Mutations in a minibinder against a Bacteroidales HMA domain-containing protein

The binder covers a surface of the Bacteroidales HMA domain-containing protein where a helix lies beside a set of strands and their connecting loops. Acidic and basic side chains are scattered across this surface, along with an exposed phenylalanine. The binder, a helical protein of 77 residues, meets it through its second and third helices.

Target sequence: MRTKTIMLTALFLLGLSSGVSAKDVKENKKAEVTFLVSMTCENCQKRIEDNISFEKGVTGLDVNLPQKTVTIEYRKDKTTPDKLKTAIRKLGYTVTPFHKTKDNSKEPSK

Starting binder sequence: DLRRKFRRLKRLVRRVMRNGPPEIVDNLADAMEDMEEMMEQGRPDRRRIRRIIKIMRRIVERMRGYEEVLEVLDEMA

Co-folded model of the target and the binder:
């Protein structure tokens, strides 16, 4: 009886006195996504770069035309991979998830 | 060298963020925060730095009067 009562009271007080700053969660707010994009020319690359650089939450961008990959670093609290994918599709490109494939004889982390 | 160039970049970018339209410079502020965190960790990833520089360069190029920022970004790339 006594122990159960104390436990319930402590849980209630913890819920009320949970003063953890929202700022503490910001440190894990960054993510990275890579898309395979149907870009075929330097004008396509430039168009993606110019438009995606201003997408809300984008903090890093690497467009690799030979590999047809677009790598985006972004803020998870400002955007999502689906929104970024949609933004590229609005420019008229096919966008699919990029999954790392093993090189012929290598399995390095990149 | 890289850390010194970053400190210079940070000073210059503060002027850009004060004077620029919020919708243009919002990503610039986030990019600076990411680069600062990387510099504090003591092992900056050059590949990731170049990705961040690409974003900053695109933003600053749309503005006029900030050519020194572009110069520092090119030096860091």
């Amino acid at each position: 009886m006594r122990t159960k009562t104390i436990m319930l009271t402590a849980l209630f007080l913890l819920g009320l006195s949970s003063g953890v700053s929202a700022k503490d969660v910001k440190e894990n707010k960054k993510a990275e996504v890579t898309f395979l994009v149907s870009m075929t020319c330097e004008n396509c690359q430039k168009r993606i770069e110019d438009n995606i650089s201003f997408e809300k939450g984008v903090t890093g961008l690497d467009v690799n035309l030979p590999q047809k990959t677009v790598t985006i670093e972004y803020r998870k609290d400002k955007t999502t991979p689906d929104k970024l994918k949609t933004a590229i599709r609005k420019l008229g490109y096919t966008v699919t998830p990029f999954h790392k494939t093993k090189d012929n004889s290598k399995e390095p982390s990149k | 060298d890289l850390r010194r160039k970053f400190r210079r970049l940070k000073r210059l970018v503060r002027r850009v963020m004060r004077n620029g339209p919020p919708e243009i410079v919002d990503n610039l502020a986030d990019a600076m925060e990411d680069m600062e965190e990387m510099m504090e960790q003591g092992r900056p990833d050059r590949r990731r730095i170049r990705r961040i520089i690409k974003i900053m360069r695109r933003i600053v190029e749309r503005m006029r009067g900030y050519e020194e920022v572009l110069e520092v970004l090119d030096e860091m790339a």

Every structure here, and every gain, loss or lack of change, is a computational estimate rather than a measurement. Each variant is made from the reference, meaning the best design so far, and compared with it. The starting binder is the first reference, and mutations always refer to the binder.

The first variant combines E37→H, R51→S and R58→K. E37 forms a salt bridge with target K30, R51 with target E32 and E73, and R58 with target E49 and D50. Predicted affinity decreases. The variant cannot be placed reliably on the target, so the cause is uncertain, though serine is probably too short to replace the bridges of R51.

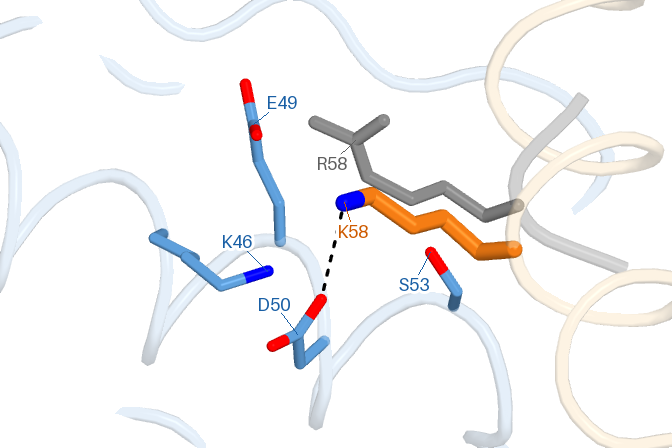
R58→K near target K46, E49, D50 and S53, with the old side chain in gray, the new one in orange and target residues in blue. The close-ups each come from a single predicted structure, whose polar contacts are dashed; some don't hold up in repeat predictions, and the text doesn't count them.

I24→V and I59→M alter two isoleucines that both rest against target F54. The pair is computed to be unfavorable, and no dependable binding geometry emerges. Shortening one side chain and making the other more flexible may loosen the fit around the aromatic ring.

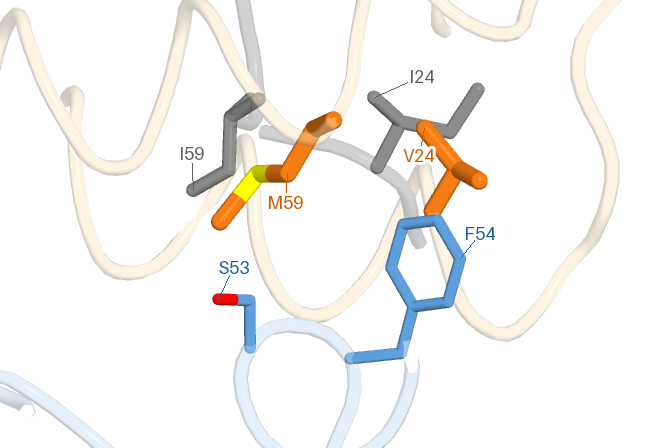
I59→M and I24→V beside target S53 and F54.

The next variant carries E33→D, I55→E, I59→M and R62→V. E33 pairs with target K29 and R75, I55 lies on target S53 and the stretch from V58 to L61, and I59 and R62 touch target F54. These mutations are expected to reduce affinity. Their contacts are unresolved, but burying a carboxylate at position 55 is one plausible cost.

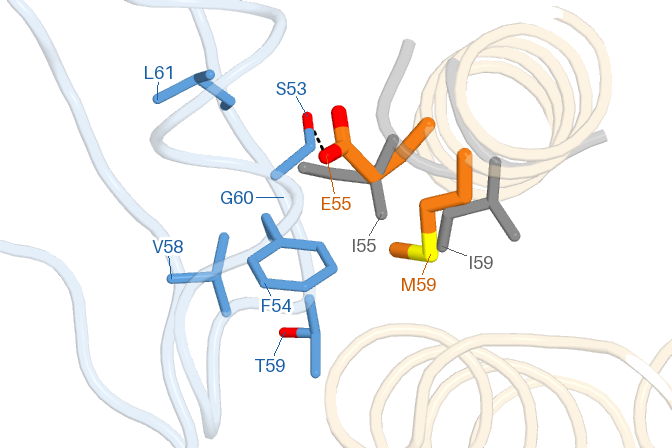
I55→E and I59→M with target S53, F54 and V58 through L61.

R58→V, on its own, replaces an arginine that lies against target E49 and S53 and forms salt bridges with E49 and D50. Predicted affinity increases greatly, and this variant becomes the reference. The valine gives up both bridges and sits against target S53 and F54. A compact side chain probably fits this face of the target helix better than arginine, whose exposed ion pairs may be worth little in water.

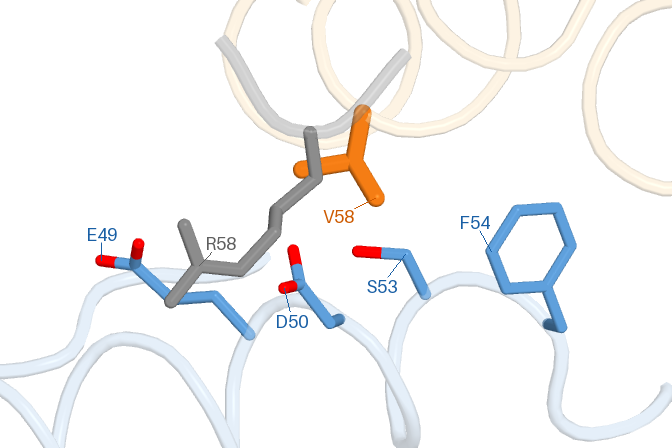
R58→V with target E49, D50, S53 and F54.

D30→M, R51→K, K54→H and I55→T come together. D30 pairs with target R75 and K78, R51 with target E32 and E73, and K54 with target E49, while I55 covers the target strand around G60. The set is predicted to destabilize the complex severely. With several contacts disturbed and no trustworthy model of the result, no single mutation can be blamed.

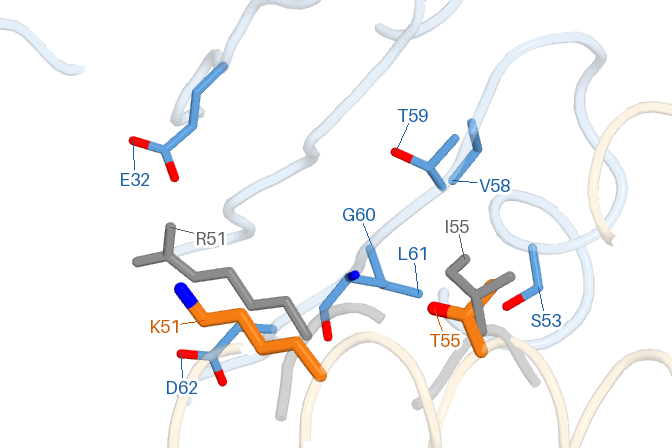
R51→K and I55→T with target E32, S53 and V58 through D62.

Another variant joins D30→N to I59→M. Besides its salt bridges, D30 makes a backbone hydrogen bond with target R75, and I59 leans on target F54. The combination is computed to be strongly unfavorable, and the binder's position becomes uncertain. Either the lost charge or altered packing at the phenylalanine could contribute.

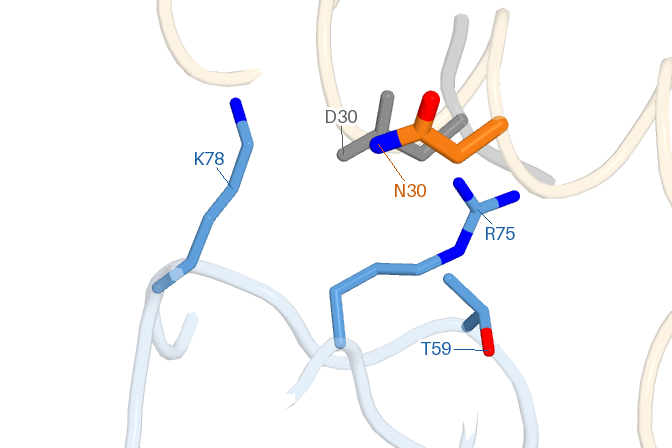
D30→N beside target T59, R75 and K78.

N27→F, D30→W and R51→Q change three polar contacts. N27 hydrogen-bonds to the backbone of target S53, E55 and G57, while D30 and R51 hold the salt bridges already described. Predicted affinity falls sharply. No clear bound arrangement is found, though phenylalanine cannot supply the hydrogen bonds of an amide side chain, which may be part of the cost.

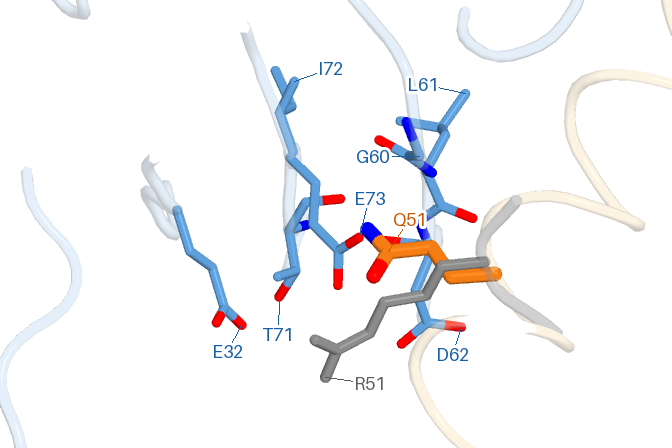
R51→Q, overlaid on the reference pose, with target E32, G60 through D62 and T71 through E73.

D30→W is next paired with E37→Q, removing the acids that face target R75, K78 and K30. Predicted affinity is essentially unchanged, so the reference stays. The tryptophan lies against target G57, R75 and K78 and keeps the backbone hydrogen bond with R75, while Q37 hydrogen-bonds to target K30. Packing apparently can stand in for charge at position 30, which points toward N27→F or R51→Q in the previous variant.

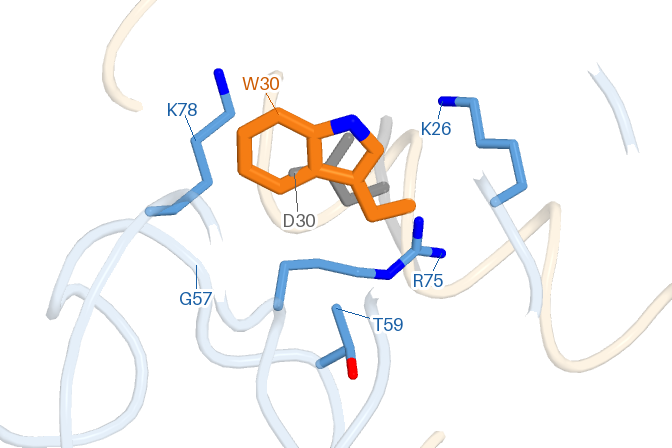
D30→W with target K26, G57, T59, R75 and K78.

A31→Q, R51→F and I55→Y all face the same target strand. A31 grazes target T59, R51 stretches over target G60 to D62, and I55 covers target V58 to L61. Together they are expected to reduce affinity greatly. The model does not settle on a placement, but larger side chains at 31 and 55 might hold the helices off the strand.

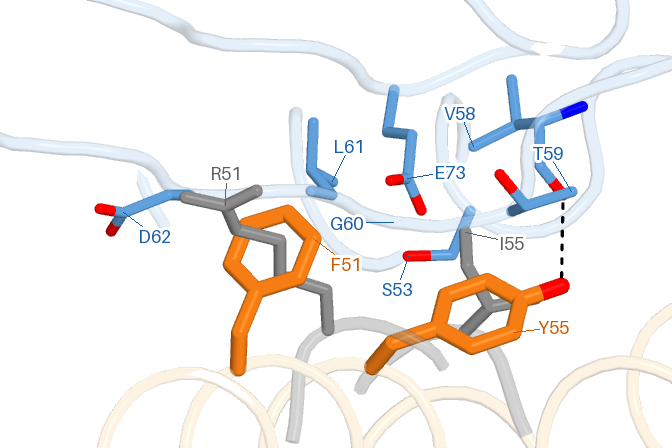
R51→F and I55→Y with target S53, V58 through D62 and E73.

V16→A and I55→V trim two side chains. V16, in the first helix, has no lasting target contact, whereas I55 sits between target S53 and the strand. The pair is predicted to stabilize the complex and is carried forward. V55 keeps target S53, T59, G60 and L61 but loses target V58, and binder R48 gains packing against target E73. A smaller residue may seat the helix better, although V16→A could also contribute.

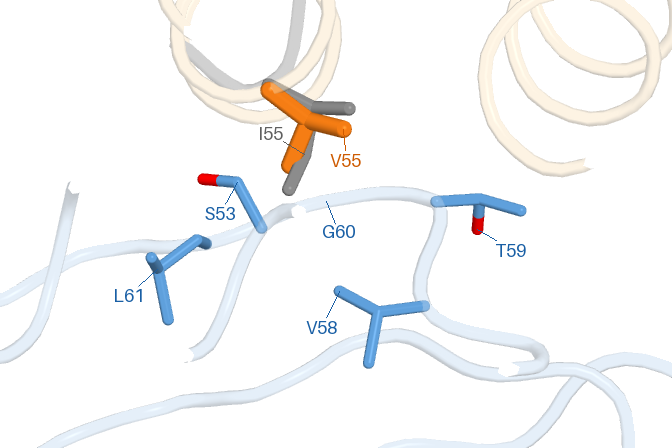
I55→V against target S53 and V58 through L61.

D26→E, E40→R and V72→L change residues that have no consistent target contact in this reference. Predicted affinity increases, and all three are kept. E26 forms salt bridges with target K56 and K78, while R40 and L72 make no steady contact. Elsewhere, binder V58 picks up target E49, and binder D34 stops packing against target K30. Glutamate's longer reach is a plausible explanation, but it is not tested alone.

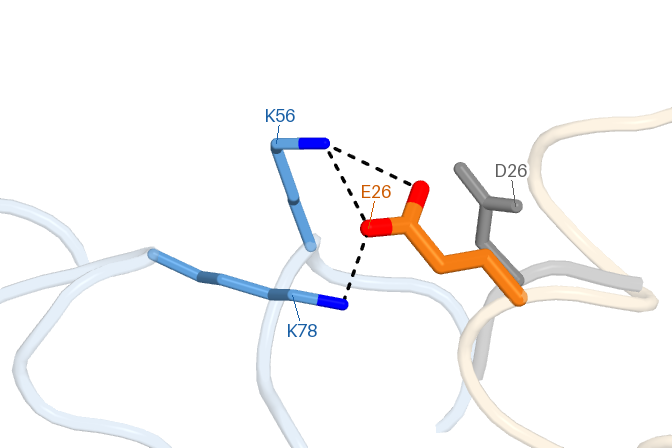
D26→E with target K56 and K78.

The following variant contains D1→S, D34→T, E37→V and I52→A. D1 has no regular partner, D34 bonds with target T59 and R75, E37 pairs with target K30, and I52 brushes target T59 and G60. It is computed to be favorable and becomes the reference. T34 hydrogen-bonds to target K30 and V37 rests on target E27, while S1 and A52 add no contacts. Binder R48 gains a bridge to target E27, and binder D30 shifts its backbone hydrogen bond from target R75 to K30. Removing acids near target E27 may help, though the credit cannot be divided.

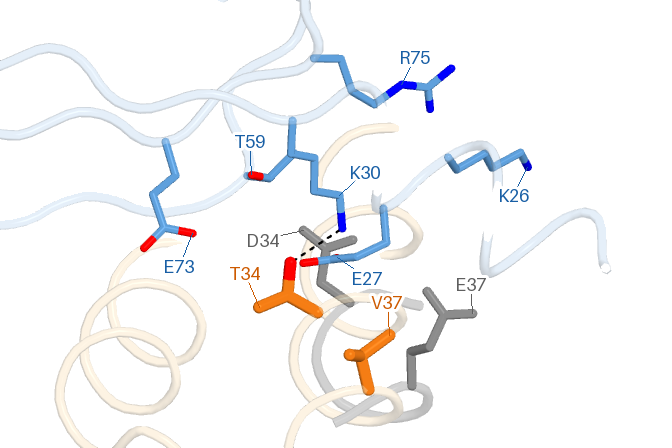
D34→T and E37→V with target K26, E27, K30, T59, E73 and R75.

A31→P, E33→S, R48→P and I59→F span both interface helices. A31 lies near target T59, E33 pairs with target K26, R48 with target E27 and E73, and I59 touches target F54. A large decrease in affinity is predicted, with no credible docked structure. Proline lacks the backbone NH that a helix uses for hydrogen bonding, so both helices may be distorted.

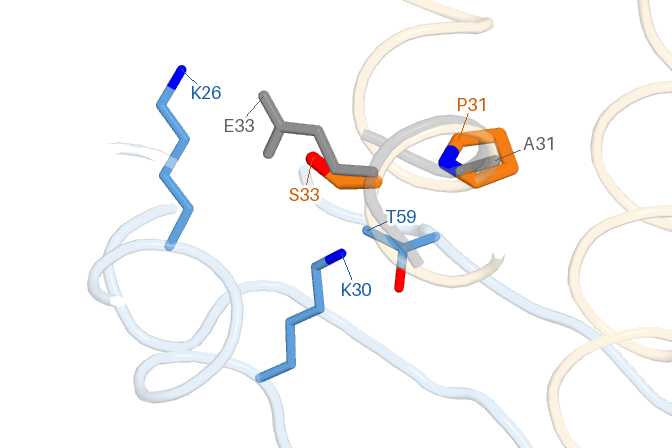
E33→S and A31→P, overlaid on the reference pose, with target K26, K30 and T59.

Next come N27→D, E36→Y, R51→G and R62→Y. N27 bonds to the backbone of target S53 and E55, E36 pairs with target K23, R51 spans the target strand around L61, and R62 lies on target F54. The variant is computed to be highly unfavorable. The binder shifts, with D27 turning to target K78, G51 scarcely reaching target L61 and neither tyrosine finding a steady partner. Losing the backbone contacts at 27 and 51 may be what lets it slide.

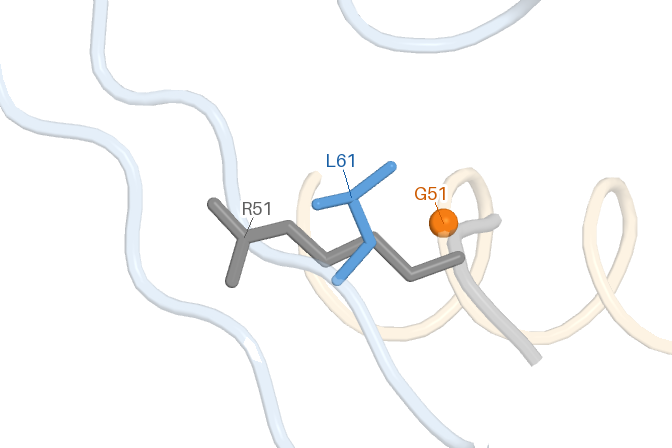
R51→G near target L61, with the reference binder overlaid on the variant's pose.

R51→K and R62→D replace two arginines, the first bridging target E32 and E73 and the second covering target F54. The pair is expected to reduce affinity. K51 keeps the strand contacts and target E32 but loses E73, and D62 hardly meets target F54. A short carboxylate is probably a poor neighbor for the ring, though the two effects are not separated.

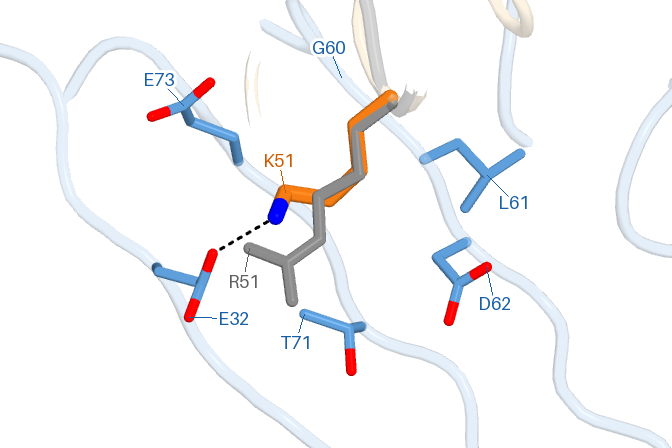
R51→K with target E32, G60 through D62, T71 and E73.

R48→A alone shortens a side chain that forms salt bridges with target E27 and E73. It is predicted to destabilize the complex. Alanine makes only glancing contact with target E73, and binder D30 loses its packing against target R75. The arginine's length and charge probably both serve this acidic patch.

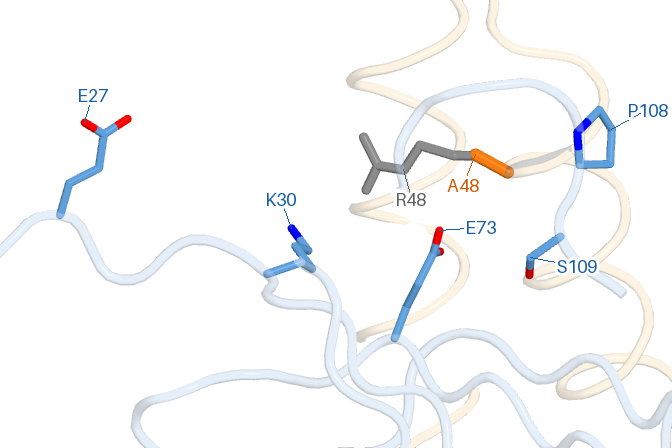
R48→A with target E27, K30, E73, P108 and S109.

V58→K exchanges the valine that now touches target D50, S53 and F54. The computed effect is about neutral, and valine is retained. Lysine forms salt bridges with target E49 and D50, but leaves F54 and approaches the like charge of target K46. These gains and costs may cancel, so positive charge alone is unlikely to explain the earlier result with arginine.

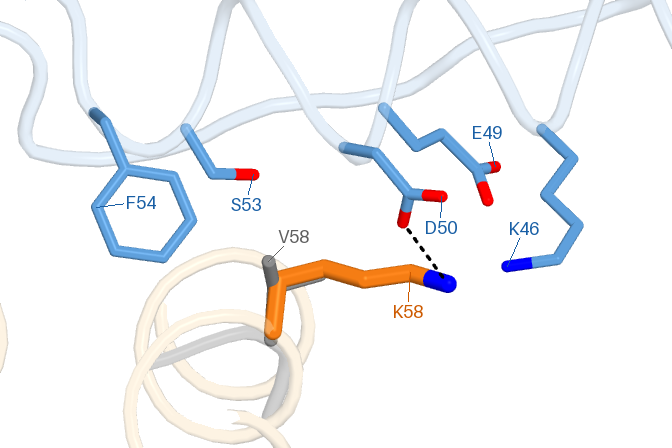
V58→K with target K46, E49, D50, S53 and F54.

R51→F, now by itself, replaces the arginine that bridges target E32 and E73 and lies along the strand. Predicted affinity stays about level, and the reference is unchanged. Phenylalanine covers target G60, L61, D62 and T71 and preserves the backbone hydrogen bond with L61, while binder R47 takes up target E32. Covering the strand seems to matter more than charge at this position.

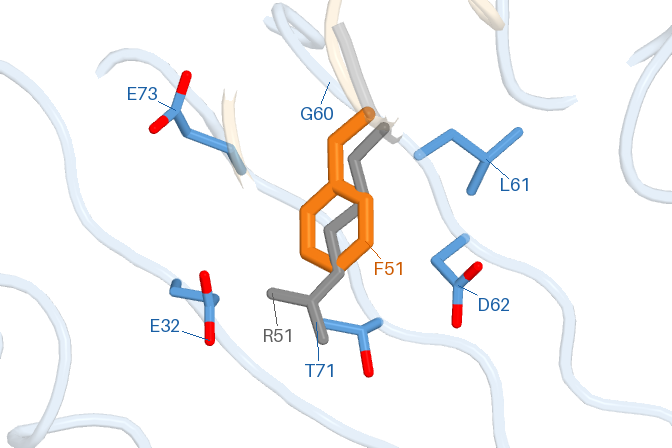
R51→F with target E32, G60 through D62, T71 and E73.

E26→V, D30→P, V58→A and I59→V are made together. E26 and D30 both pair with target K78, D30 also with target R75, and binder V58 and I59 flank target F54. The set is expected to reduce affinity substantially. Its contacts cannot be assigned, but a helical proline, lost salt bridges and thinner packing are all possible causes.

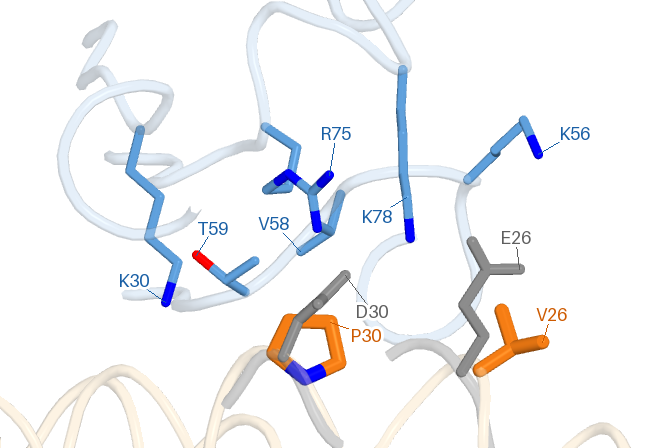
D30→P and E26→V, overlaid on the reference pose, with target K30, K56, V58, T59, R75 and K78.

The best design overall carries D1→S, V16→A, D26→E, D34→T, E37→V, E40→R, I52→A, I55→V, R58→V and V72→L. Its interface is modelled with confidence, and it is computed to be far more favorable than the starting binder.

Final binder sequence: SLRRKFRRLKRLVRRAMRNGPPEIVENLADAMETMEVMMRQGRPDRRRIRRAIKVMRVIVERMRGYEEVLELLDEMA

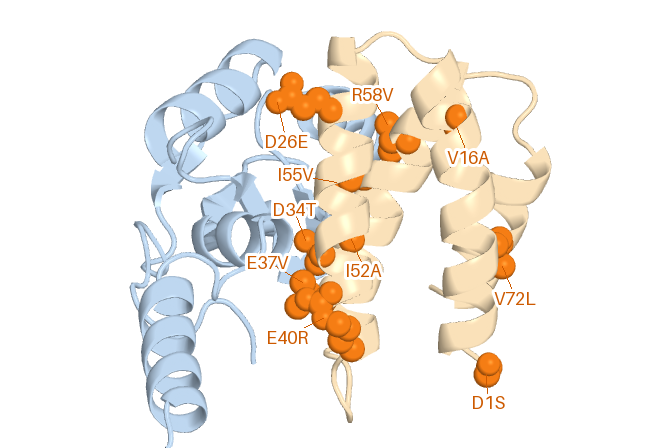
The final complex, with the target in pale blue, the binder in pale orange and side chains that differ from the start as orange spheres.

The predictions favor a binder whose third helix lays compact side chains against the target: V55 on the target strand from T59 to L61, and V58 beside target S53 and F54, with binder I59 and R62 also covering that ring. Valine at 58 is the one isolated gain, although lysine later does about as well. Position 51 appears to need a side chain large enough to cover the strand, either arginine or phenylalanine, and position 48 favors arginine over alanine for reaching target E27 and E73.

On the second helix, the favored design has N27 bonding to the target backbone, E26 and D30 facing target K78 and R75, and uncharged T34 and V37 near target K30 and E27. Tryptophan also appears tolerated at 30. The predictions argue against prolines in the interface helices, charged or bulky residues at 55, very small residues at 51, and replacement of N27, I59 or R62, though each of these cautions rests on variants with several mutations.